The binder covers a mostly helical surface of an MmcQ/YjbR family DNA-binding protein from Paenibacillus. Leucine, methionine and valine side chains lie among charged ones here, with acidic residues toward one end of the site and basic ones toward the other.

Target: MNTTEIMEYALSKPGAAADRPFDNETDVLRVGGKMFALLPSGAAPGEGSVTLKCPPEEAELLRMQYPEAVKPGYHMNKRHWNTVRLDGSLDPQEIMDMVDVSYMLVRGSLSKKMQQHILQHGGSDWNES

Starting binder, a 124-residue nanobody: QVQLVESGGGLVQAGGSLRLSCAASRYSRPGKAMAWFRRAPGKEREFVAAIRGSDGSTYYADSVKGRFTISRDHAKNTVSLQMNSLRPEDTAVYYCAILLVYGTVDDELDYFYWGQGTRVTVSA

Folding the sequences together gives this model.
């Protein structure tokens, strides 16, 4: 699974949006204005990565289970974020599960009003209705 | 990606019983909880029952307590809802859902994966 495929999968989540706020070299995916995925752009095929939020105990277990592919989050809180290599060593479905966990942790941290707004209006298009 | 498929809905007379089932097509890790929600015509979706994966603890809405029983088959990654002593007000579309990360078991906003629902109609 490559960075383009992960980007498309992450953007499929209700209310997900992407920007490049700092350096044009990292795509940041947000829900409700908060980051849930970071993707360095321009990586060679097989050398991409994604940085995702994870519950602290699960983050630690994943690093132990996949010590070469899953590292503490680069430039992020290492207790809550992992950087995952996109080098073909992990099952694409497991990476998609990690994206889902990250998205839900961040969406779940938003106010209940904001979450309701996202779910009612954030299907394929983010519009107020 | 995870898909949830509900079954077992139908038409039943008041006082009757139905058993709903929900199967997850794939899930590489256990969910934190599995739950049933329902939506009656013209009403908002409401919590019915949940079962936590960690310890099997069960939770029920007051309106169904004592009549409905939630259970989970870990080997088949399914959840079931036994509905006894059904009333016309139990008429609704019933949805299965998975709590992916820790959250409040009776808050639909904390659930990530949802089924398409199965209709239950209870006639007077």
């Amino acid at each position: 699974m490559n960075t383009t495929e992960i980007m498309e999968y992450a953007l499929s989540k209700p209310g997900a949006a992407a920007d490049r706020p700092f350096d044009n070299e990292t795509d940041v995916l947000r829900v409700g204005g908060k980051m849930f995925a970071l993707l360095p752009s321009g990586a060679a095929p097989g050398e991409g990565s994604v940085t995702l939020k994870c519950p602290p105990e699960e983050a630690e277990l994943l690093r132990m289970q996949y010590p070469e592919a899953v590292k503490p989050g680069y430039h992020m809180n290492k207790r809550h974020w992992n950087t995952v290599r996109l080098d073909g060593s992990l099952d694409p479905q497991e990476i998609m599960d990690m994206v889902d966990v990250s998205y839900m942790l961040v969406r779940g941290s938003l106010s209940k009003k904001m979450q309701q707004h996202i779910l009612q209006h954030g299907g394929s298009d983010w519009n107020e209705s | 990606q995870v898909q949830l498929v509900e079954s077992g809905g139908g038409l039943v007379q008041a006082g009757g019983s139905l058993r709903l089932s929900c199967a997850a097509s794939r899930y590489s890790r256990p969910g934190k909880a599995m739950a049933w929600f329902r939506r009656a015509p013209g009403k908002e979706r409401e919590f019915v029952a949940a079962i936590r994966g960690s310890d099997g603890s069960t939770y029920y809405a007051d309106s169904v307590k004592g009549r409905f029983t939630i259970s989970r088959d870990h080997a088949k990654n399914t959840v079931s809802l036994q509905m006894n002593s059904l009333r016309p007000e139990d008429t609704a579309v019933y949805y299965c859902a998975i709590l992916l990360v820790y959250g409040t078991v009776d808050d639909e906003l904390d659930y990530f994966y949802w089924g398409q629902g199965t209709r239950v109609t209870v006639s007077a």

All structures and outcomes here are computed predictions, untested by experiment. Numbering is sequential along each chain and follows no antibody scheme. Mutations are always in the binder, and each variant is made from and compared with the parent, the best design so far.

At the start, binder loop CDR1 meets the acidic end: S28 hydrogen-bonds to target D97, and R29 forms a salt bridge with target E58. In CDR3, L100, V101, F112 and Y113 lie along the target helix around D100 to L105, while binder D107, L109 and D110 gather around target K112.

## Variant 1: P30F

P30F, compared with the starting design, is predicted to enhance affinity for the target. The CDR1 proline has no lasting contact, whereas the phenylalanine rests against target E58, D97, M98 and V101. The gain plausibly comes from covering nonpolar surface with a large ring. Next door, binder R29 leaves target E58 for target L62, Q65 and E94, and binder V101 loses touch with target M104. This variant becomes the parent.

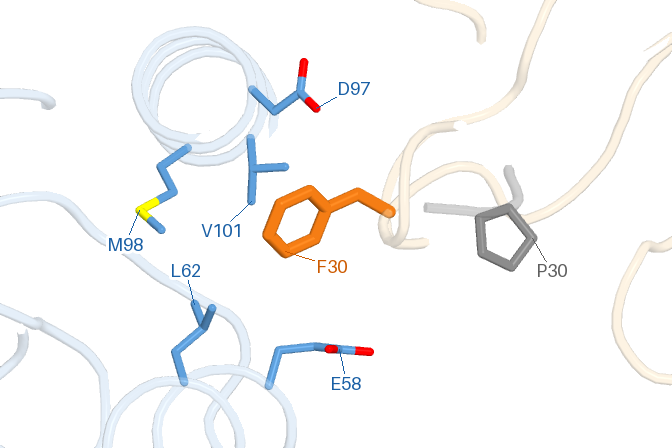
P30F with the old binder laid onto the new pose, showing the old side chain in gray, the new in orange, and target E58, L62, D97, M98 and V101 in blue. In every panel, a dashed line is a polar contact in that particular model; the text counts only contacts that most of the models share.

## Variant 2: R29L, Y113Q

If R29L and Y113Q are introduced, binding is expected to be severely impaired. In the parent, R29 makes polar bonds to target Q65 and E94, and Y113 both leans on and hydrogen-bonds to target D100. Leucine cannot make such bonds and glutamine lacks the ring, so either may matter, but the variant has no reliable pose to inspect. The parent stays.

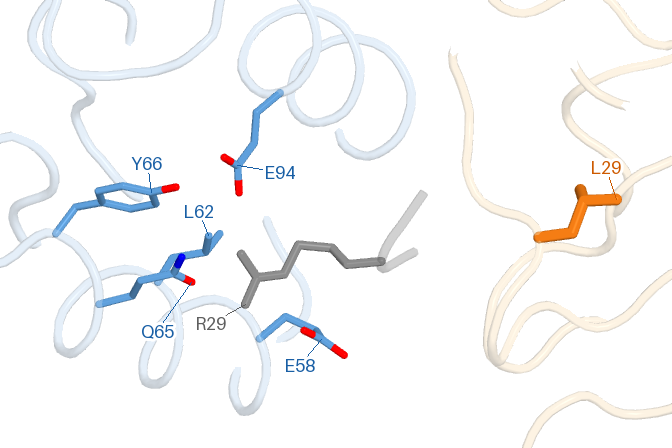
R29L laid onto the parent's pose, near target L62, Q65 and E94.

## Variant 3: R29Q

R29Q likely makes the nanobody a looser binder than the parent, by prediction. The arginine lies against target L62, hydrogen-bonds to target Q65 and pairs with target E94, while the glutamine only grazes the first two. In this background it seems unable to take over those bonds, and a new hydrogen bond from binder R26 to target Q93 does not compensate. The parent keeps R29.

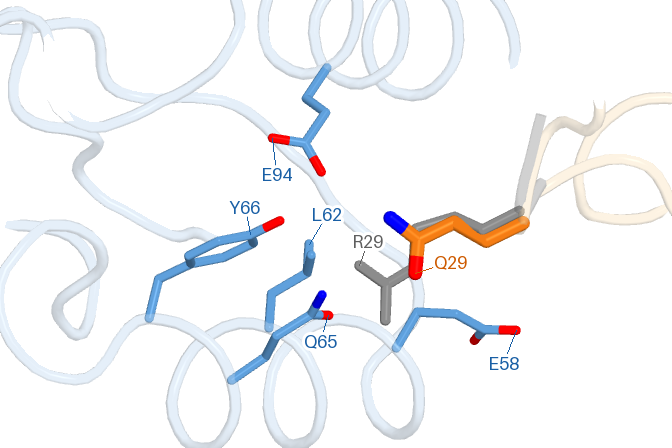
R29Q beside target L62, Q65 and E94.

## Variant 4: D110R, F112A

What D110R and F112A produce together is tighter predicted binding. Binder position 110 gives up its salt bridge with target K112 and only brushes target M104 and G108. At 112, alanine keeps the phenylalanine's contact with target M104 but not those with target K13, D100 and Y103. Binder V101 also loses packing on target P55 and V101. These losses do not explain the improvement, and neither mutation can be credited alone. Both are carried forward.

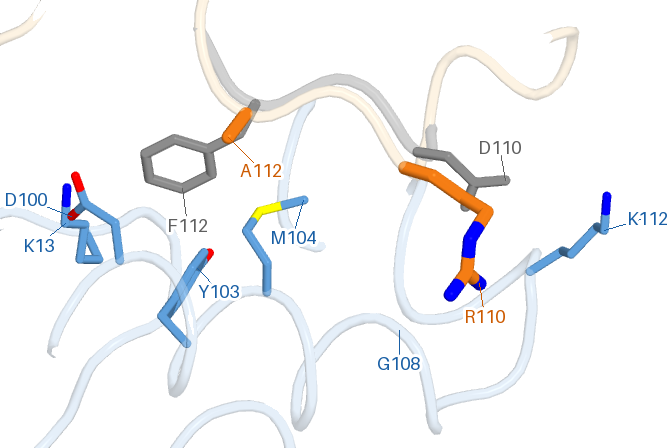
F112A and D110R with target K13, D100, Y103, M104, G108 and K112.

## Variant 5: R29K, F30V, K32N, L109D

The mutations are R29K, F30V, K32N and L109D, and the modelled hold on the target is far looser. No dependable pose emerges. Valine offers less surface than the ring at 30, asparagine cannot keep the salt bridge from binder K32 to target E58, and aspartate puts a charge where L109 nestles against target K112, Q115 and Q116. Any of these, or the shorter reach of lysine at 29, could contribute. None is kept.

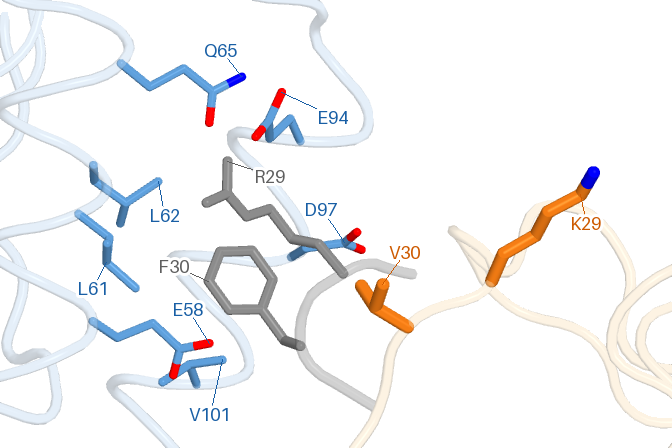
F30V and R29K laid onto the parent's pose, near target L62, Q65, E94, D97 and V101.

## Variant 6: R110E

R110E seems to leave predicted affinity intact. Where the arginine skims target M104 and G108, glutamate restores a salt bridge with target K112. Exposed ion pairs often yield little, because both partners are already well solvated. The indifference to charge hints that F112A mattered more in variant 4, though it is not tested alone. The parent keeps R110.

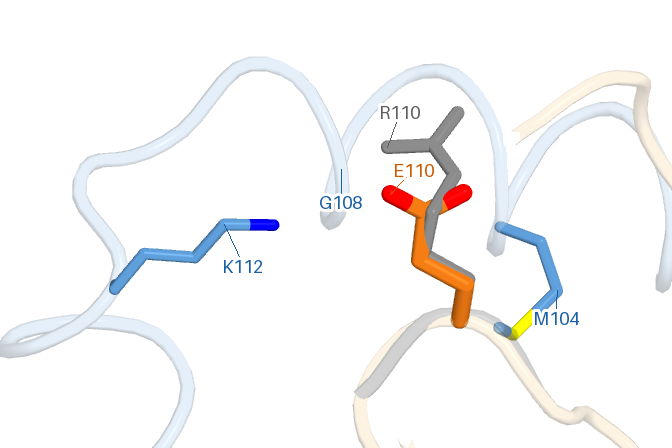
R110E beside target M104, G108 and K112.

## Variant 7: S28N, L109R

S28N with L109R, compared with the parent, is predicted to reduce affinity sharply. The variant cannot be placed on the target with confidence. Arginine at 109 would bring positive charge close to target R107 and K112, and asparagine at 28 may not reproduce the serine's hydrogen bond to target D97. The two effects cannot be separated, and both mutations are dropped.

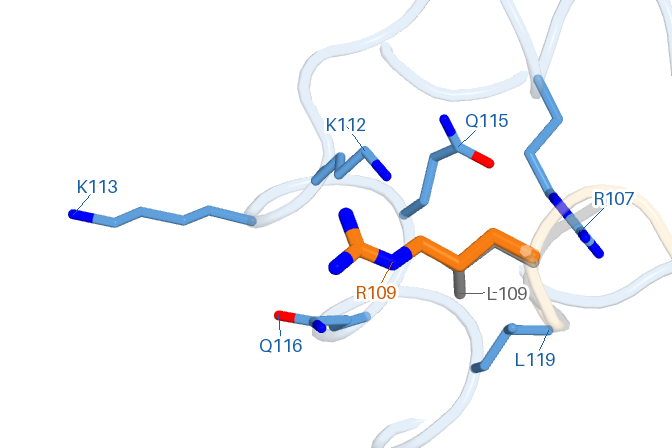
L109R laid onto the parent's pose, near target R107, K112, Q115 and Q116.

## Variant 8: S28T, R29Q, L99M, G103A

If S28T, R29Q, L99M and G103A are introduced, the computed verdict for binding is improvement. T28 keeps the hydrogen bond to target D97, and Q29, unlike in variant 3, hydrogen-bonds to target Q65 and E94. Binder positions 99 and 103 have no steady contact before or after. Elsewhere, binder V101 regains target V101, R110 settles against target G108, and Q1 trades hydrogen bonds to target D97 and D100 for one to target K13.

Since R29Q alone was unfavorable in an earlier parent, the surrounding changes may alter how the loops sit, but no single cause is isolated. All four mutations pass into the new parent.

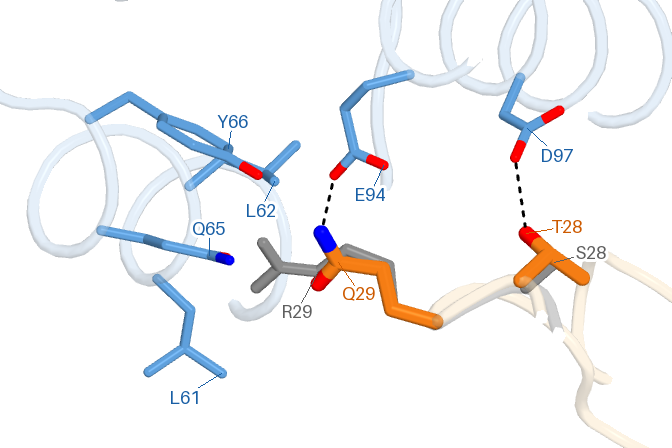
R29Q and S28T with target L62, Q65, E94 and D97.

## Variant 9: R26N, F30H

R26N and F30H are expected to make the nanobody a looser binder than the parent. R26 lies against target Q93 and pairs with target D97, and F30 covers target L62, D97, M98 and V101. Neither replacement keeps a steady contact. The pose shifts, Q29 loses its hydrogen bonds, and Q1 moves from target K13 to target Q93. Removing both a charge and a nonpolar ring probably unseats CDR1. The parent is unchanged.

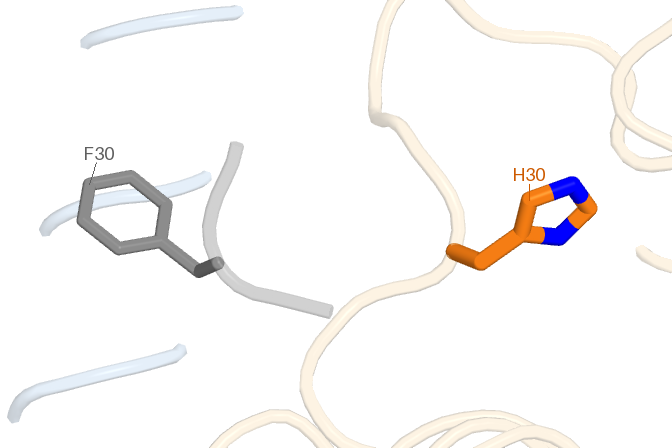
F30H with the old binder laid onto the new pose, where no target residue is close enough to draw.

## Variant 10: Q29T, L109T

What Q29T and L109T produce is much weaker predicted binding. T29 loses the hydrogen bonds to target Q65 and E94, probably because it is too short. T109 keeps the backbone hydrogen bond to target R107, but exchanges the leucine's packing on target K112, Q115 and Q116 for a hydrogen bond to target Q115 and contact with target L119. The new contacts apparently do not cover the combined losses, and neither mutation is kept.

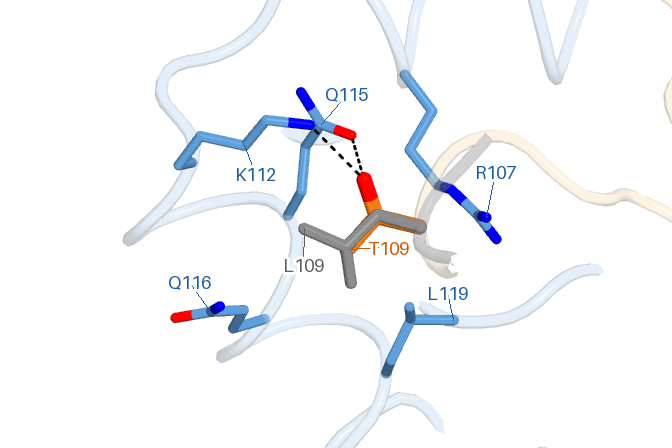
L109T among target R107, K112, Q115, Q116 and L119.

## Variant 11: R110Q

The mutation is R110Q, and the modelled hold on the target is neither tighter nor looser. Packing against target G108 gives way to a hydrogen bond with that residue's backbone. Positive, negative and neutral side chains have now fared alike at 110, which suggests that its contacts add little. The parent stays.

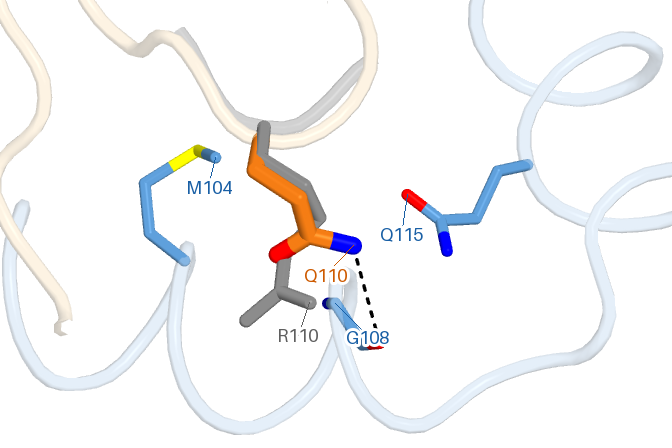
R110Q beside target M104, G108 and Q115.

## Variant 12: Q29R, A103S, T104A, R110Q

Together, Q29R, A103S, T104A and R110Q seem to leave computed affinity intact. Arginine at 29 keeps the hydrogen bond to target Q65, forms a salt bridge with target E94 and adds contact with target L62. Q110 hydrogen-bonds to target Q115 instead of resting on target G108, and binder 103 and 104 still make no steady contact. Glutamine and arginine appear interchangeable at 29 when both reach the same partners. The variant is not adopted.

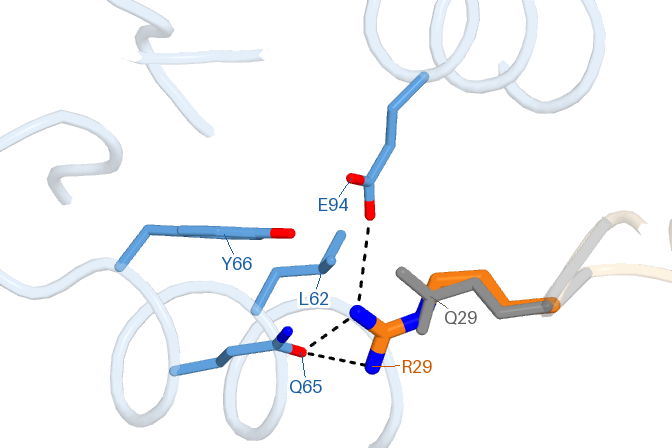
Q29R with target L62, Q65, Y66 and E94.

## Variant 13: R26I, R110N, A112S, Y113D

R26I, R110N, A112S and Y113D, compared with the parent, are predicted to reduce affinity greatly. With no trustworthy pose, the reasons must be inferred from the parent. Isoleucine at 26 cannot pair with target D97, and aspartate at 113 sets a negative charge where tyrosine meets target D100. Both suit this acidic stretch poorly, although the changes at 110 and 112 may also contribute. All are discarded.

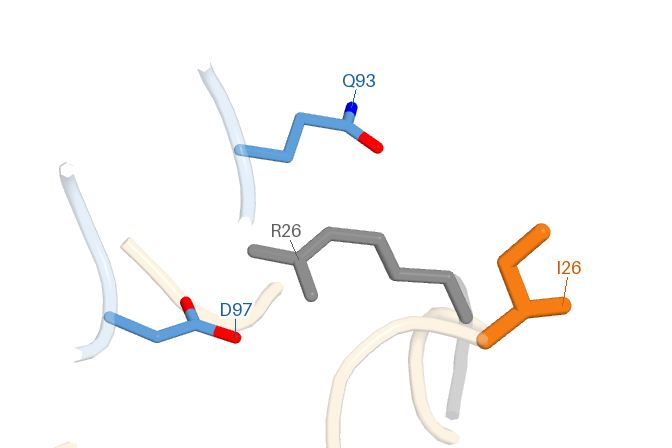
R26I laid onto the parent's pose, near target Q93 and D97.

## Variant 14: Q29R, T104A

If Q29R and T104A are introduced, the predicted verdict for binding is no real change. Arginine again takes over the glutamine's partners, target Q65 and E94, and lies against target L62. Binder 104 has no lasting contact as either threonine or alanine. This repeats variant 12 with fewer mutations, so the charge at 29 seems to bring no net benefit in this background. The parent stays.

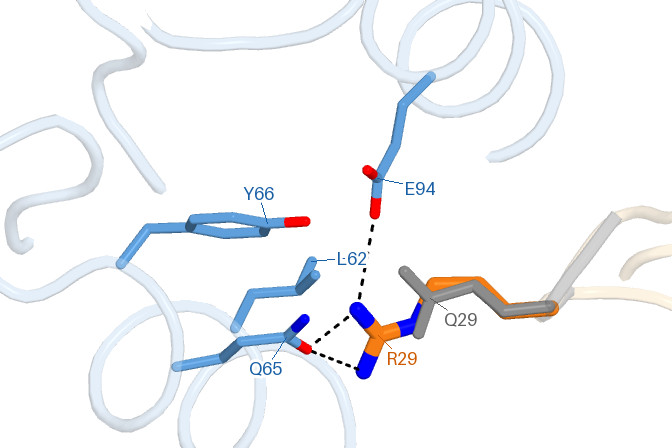
Q29R beside target L62, Q65, Y66 and E94.

## Variant 15: F30Y, L100P, A112S, Y113F

F30Y, L100P, A112S and Y113F are predicted to make the nanobody a far looser binder than the parent. No pose is convincing. Tyrosine at 30 adds a hydroxyl to a largely nonpolar contact, while phenylalanine at 113 removes one beside target D100. Proline may distort CDR3 where binder L100 rests on target D100 and V101, and serine brings polarity next to target M104. The loss cannot be assigned to any one of them, and none is kept.

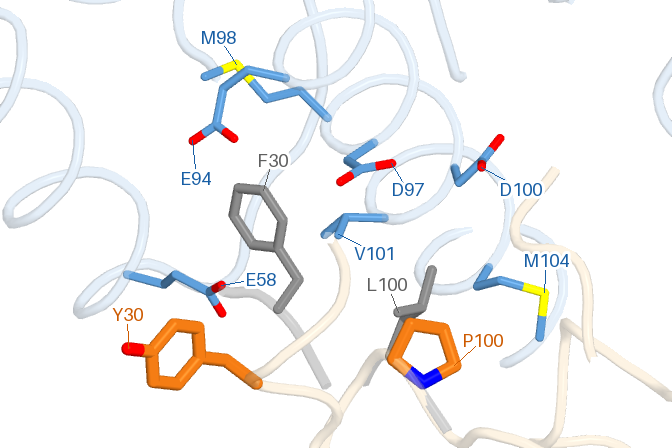
F30Y and L100P laid onto the parent's pose, near target D97, M98, D100, V101 and M104.

## Variant 16: R26A

What R26A produces is much weaker modelled binding. Alanine loses the salt bridge with target D97 and scarcely reaches target Q93, and binder Q29 also loses its hydrogen bond to target Q65. This single mutation isolates the importance of R26, which probably steadies CDR1 on the acidic surface. Its removal may therefore account for part of variants 9 and 13. The parent keeps R26.

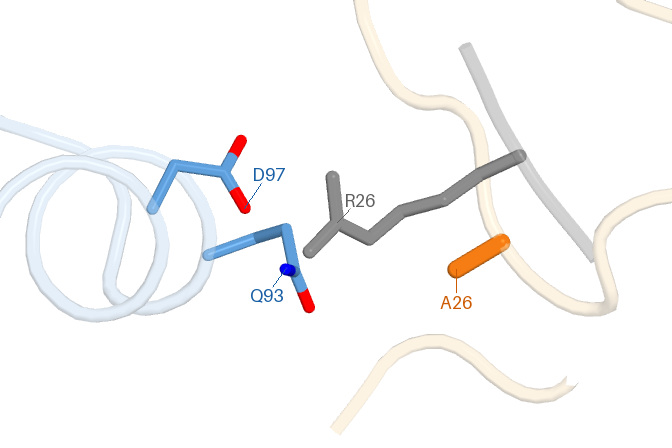
R26A beside target Q93 and D97.

## Variant 17: Q29R, S57R

The mutations are Q29R and S57R, and the expected hold on the target is about the same. R29 once more engages target L62, Q65 and E94 in place of the glutamine's hydrogen bonds. Binder position 57, in CDR2, makes no steady contact with either side chain, so its added charge presumably finds no partner. The parent is retained.

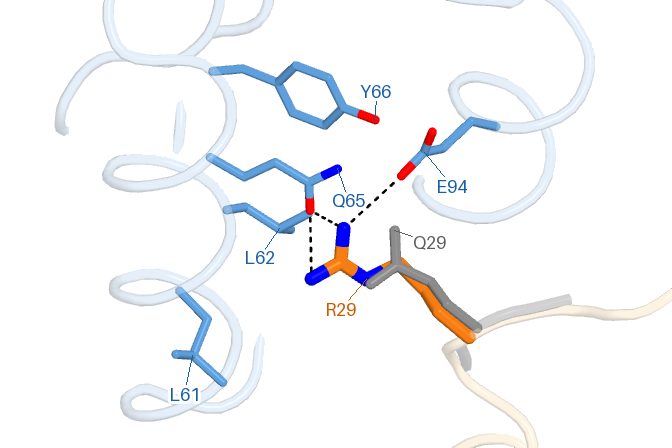
Q29R with target L61, L62, Q65, Y66 and E94.

## Variant 18: L100Y, V101P, E108D, L109I

L100Y, V101P, E108D and L109I seem to diminish predicted affinity severely. The variant has no reliable pose. In the parent, binder L100 and V101 together cover target D100, V101, M104 and L105, E108 touches target W126, and L109 fits against target K112, Q115 and Q116. A bulkier ring, a backbone-constraining proline, a shorter acid and a differently branched side chain could each disturb that fit. None is carried forward.

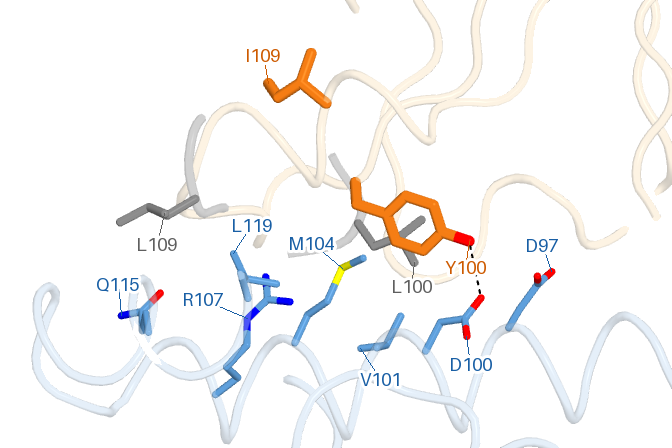
L100Y and L109I with target D100, V101, M104, R107, Q115 and L119.

## The final design

The best design overall is variant 8, which is predicted to bind far better than the start and has a confidently modelled interface. It carries S28T, R29Q, P30F, L99M, G103A, D110R and F112A.

Final sequence: QVQLVESGGGLVQAGGSLRLSCAASRYTQFGKAMAWFRRAPGKEREFVAAIRGSDGSTYYADSVKGRFTISRDHAKNTVSLQMNSLRPEDTAVYYCAIMLVYATVDDELRYAYWGQGTRVTVSA

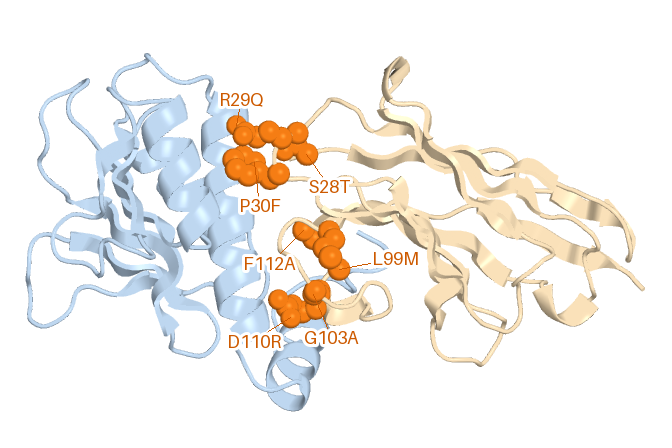
The whole final complex, with the target in pale blue, the binder in pale orange and side chains that differ from the start as orange spheres.

## What the target wants

In CDR1, the predictions favor phenylalanine at 30, over target L62, M98 and V101, and arginine at 26, paired with target D97. Single mutations support both. They also favor a long polar side chain at 29 that reaches target Q65 and E94: arginine serves throughout, while glutamine depends on the background. Serine or threonine at 28 bonds to target D97, and K32 pairs with target E58.

In CDR3, the favored designs keep nonpolar L100 and V101 on the target helix, leucine at 109 against target K112, Q115 and Q116, and tyrosine at 113 on target D100, though this evidence comes from combined mutations. Alanine suffices at 112, and 110 accepts arginine, glutamate or glutamine.

The predictions argue against removing R26 and, less directly, against replacing F30 or Y113, shortening 29 beyond glutamine, putting charged or polar side chains at 109, or placing proline at 100 or 101. They give no reason to add salt bridges for their own sake: the one from binder 26 appears important, while one from 110 makes no evident difference.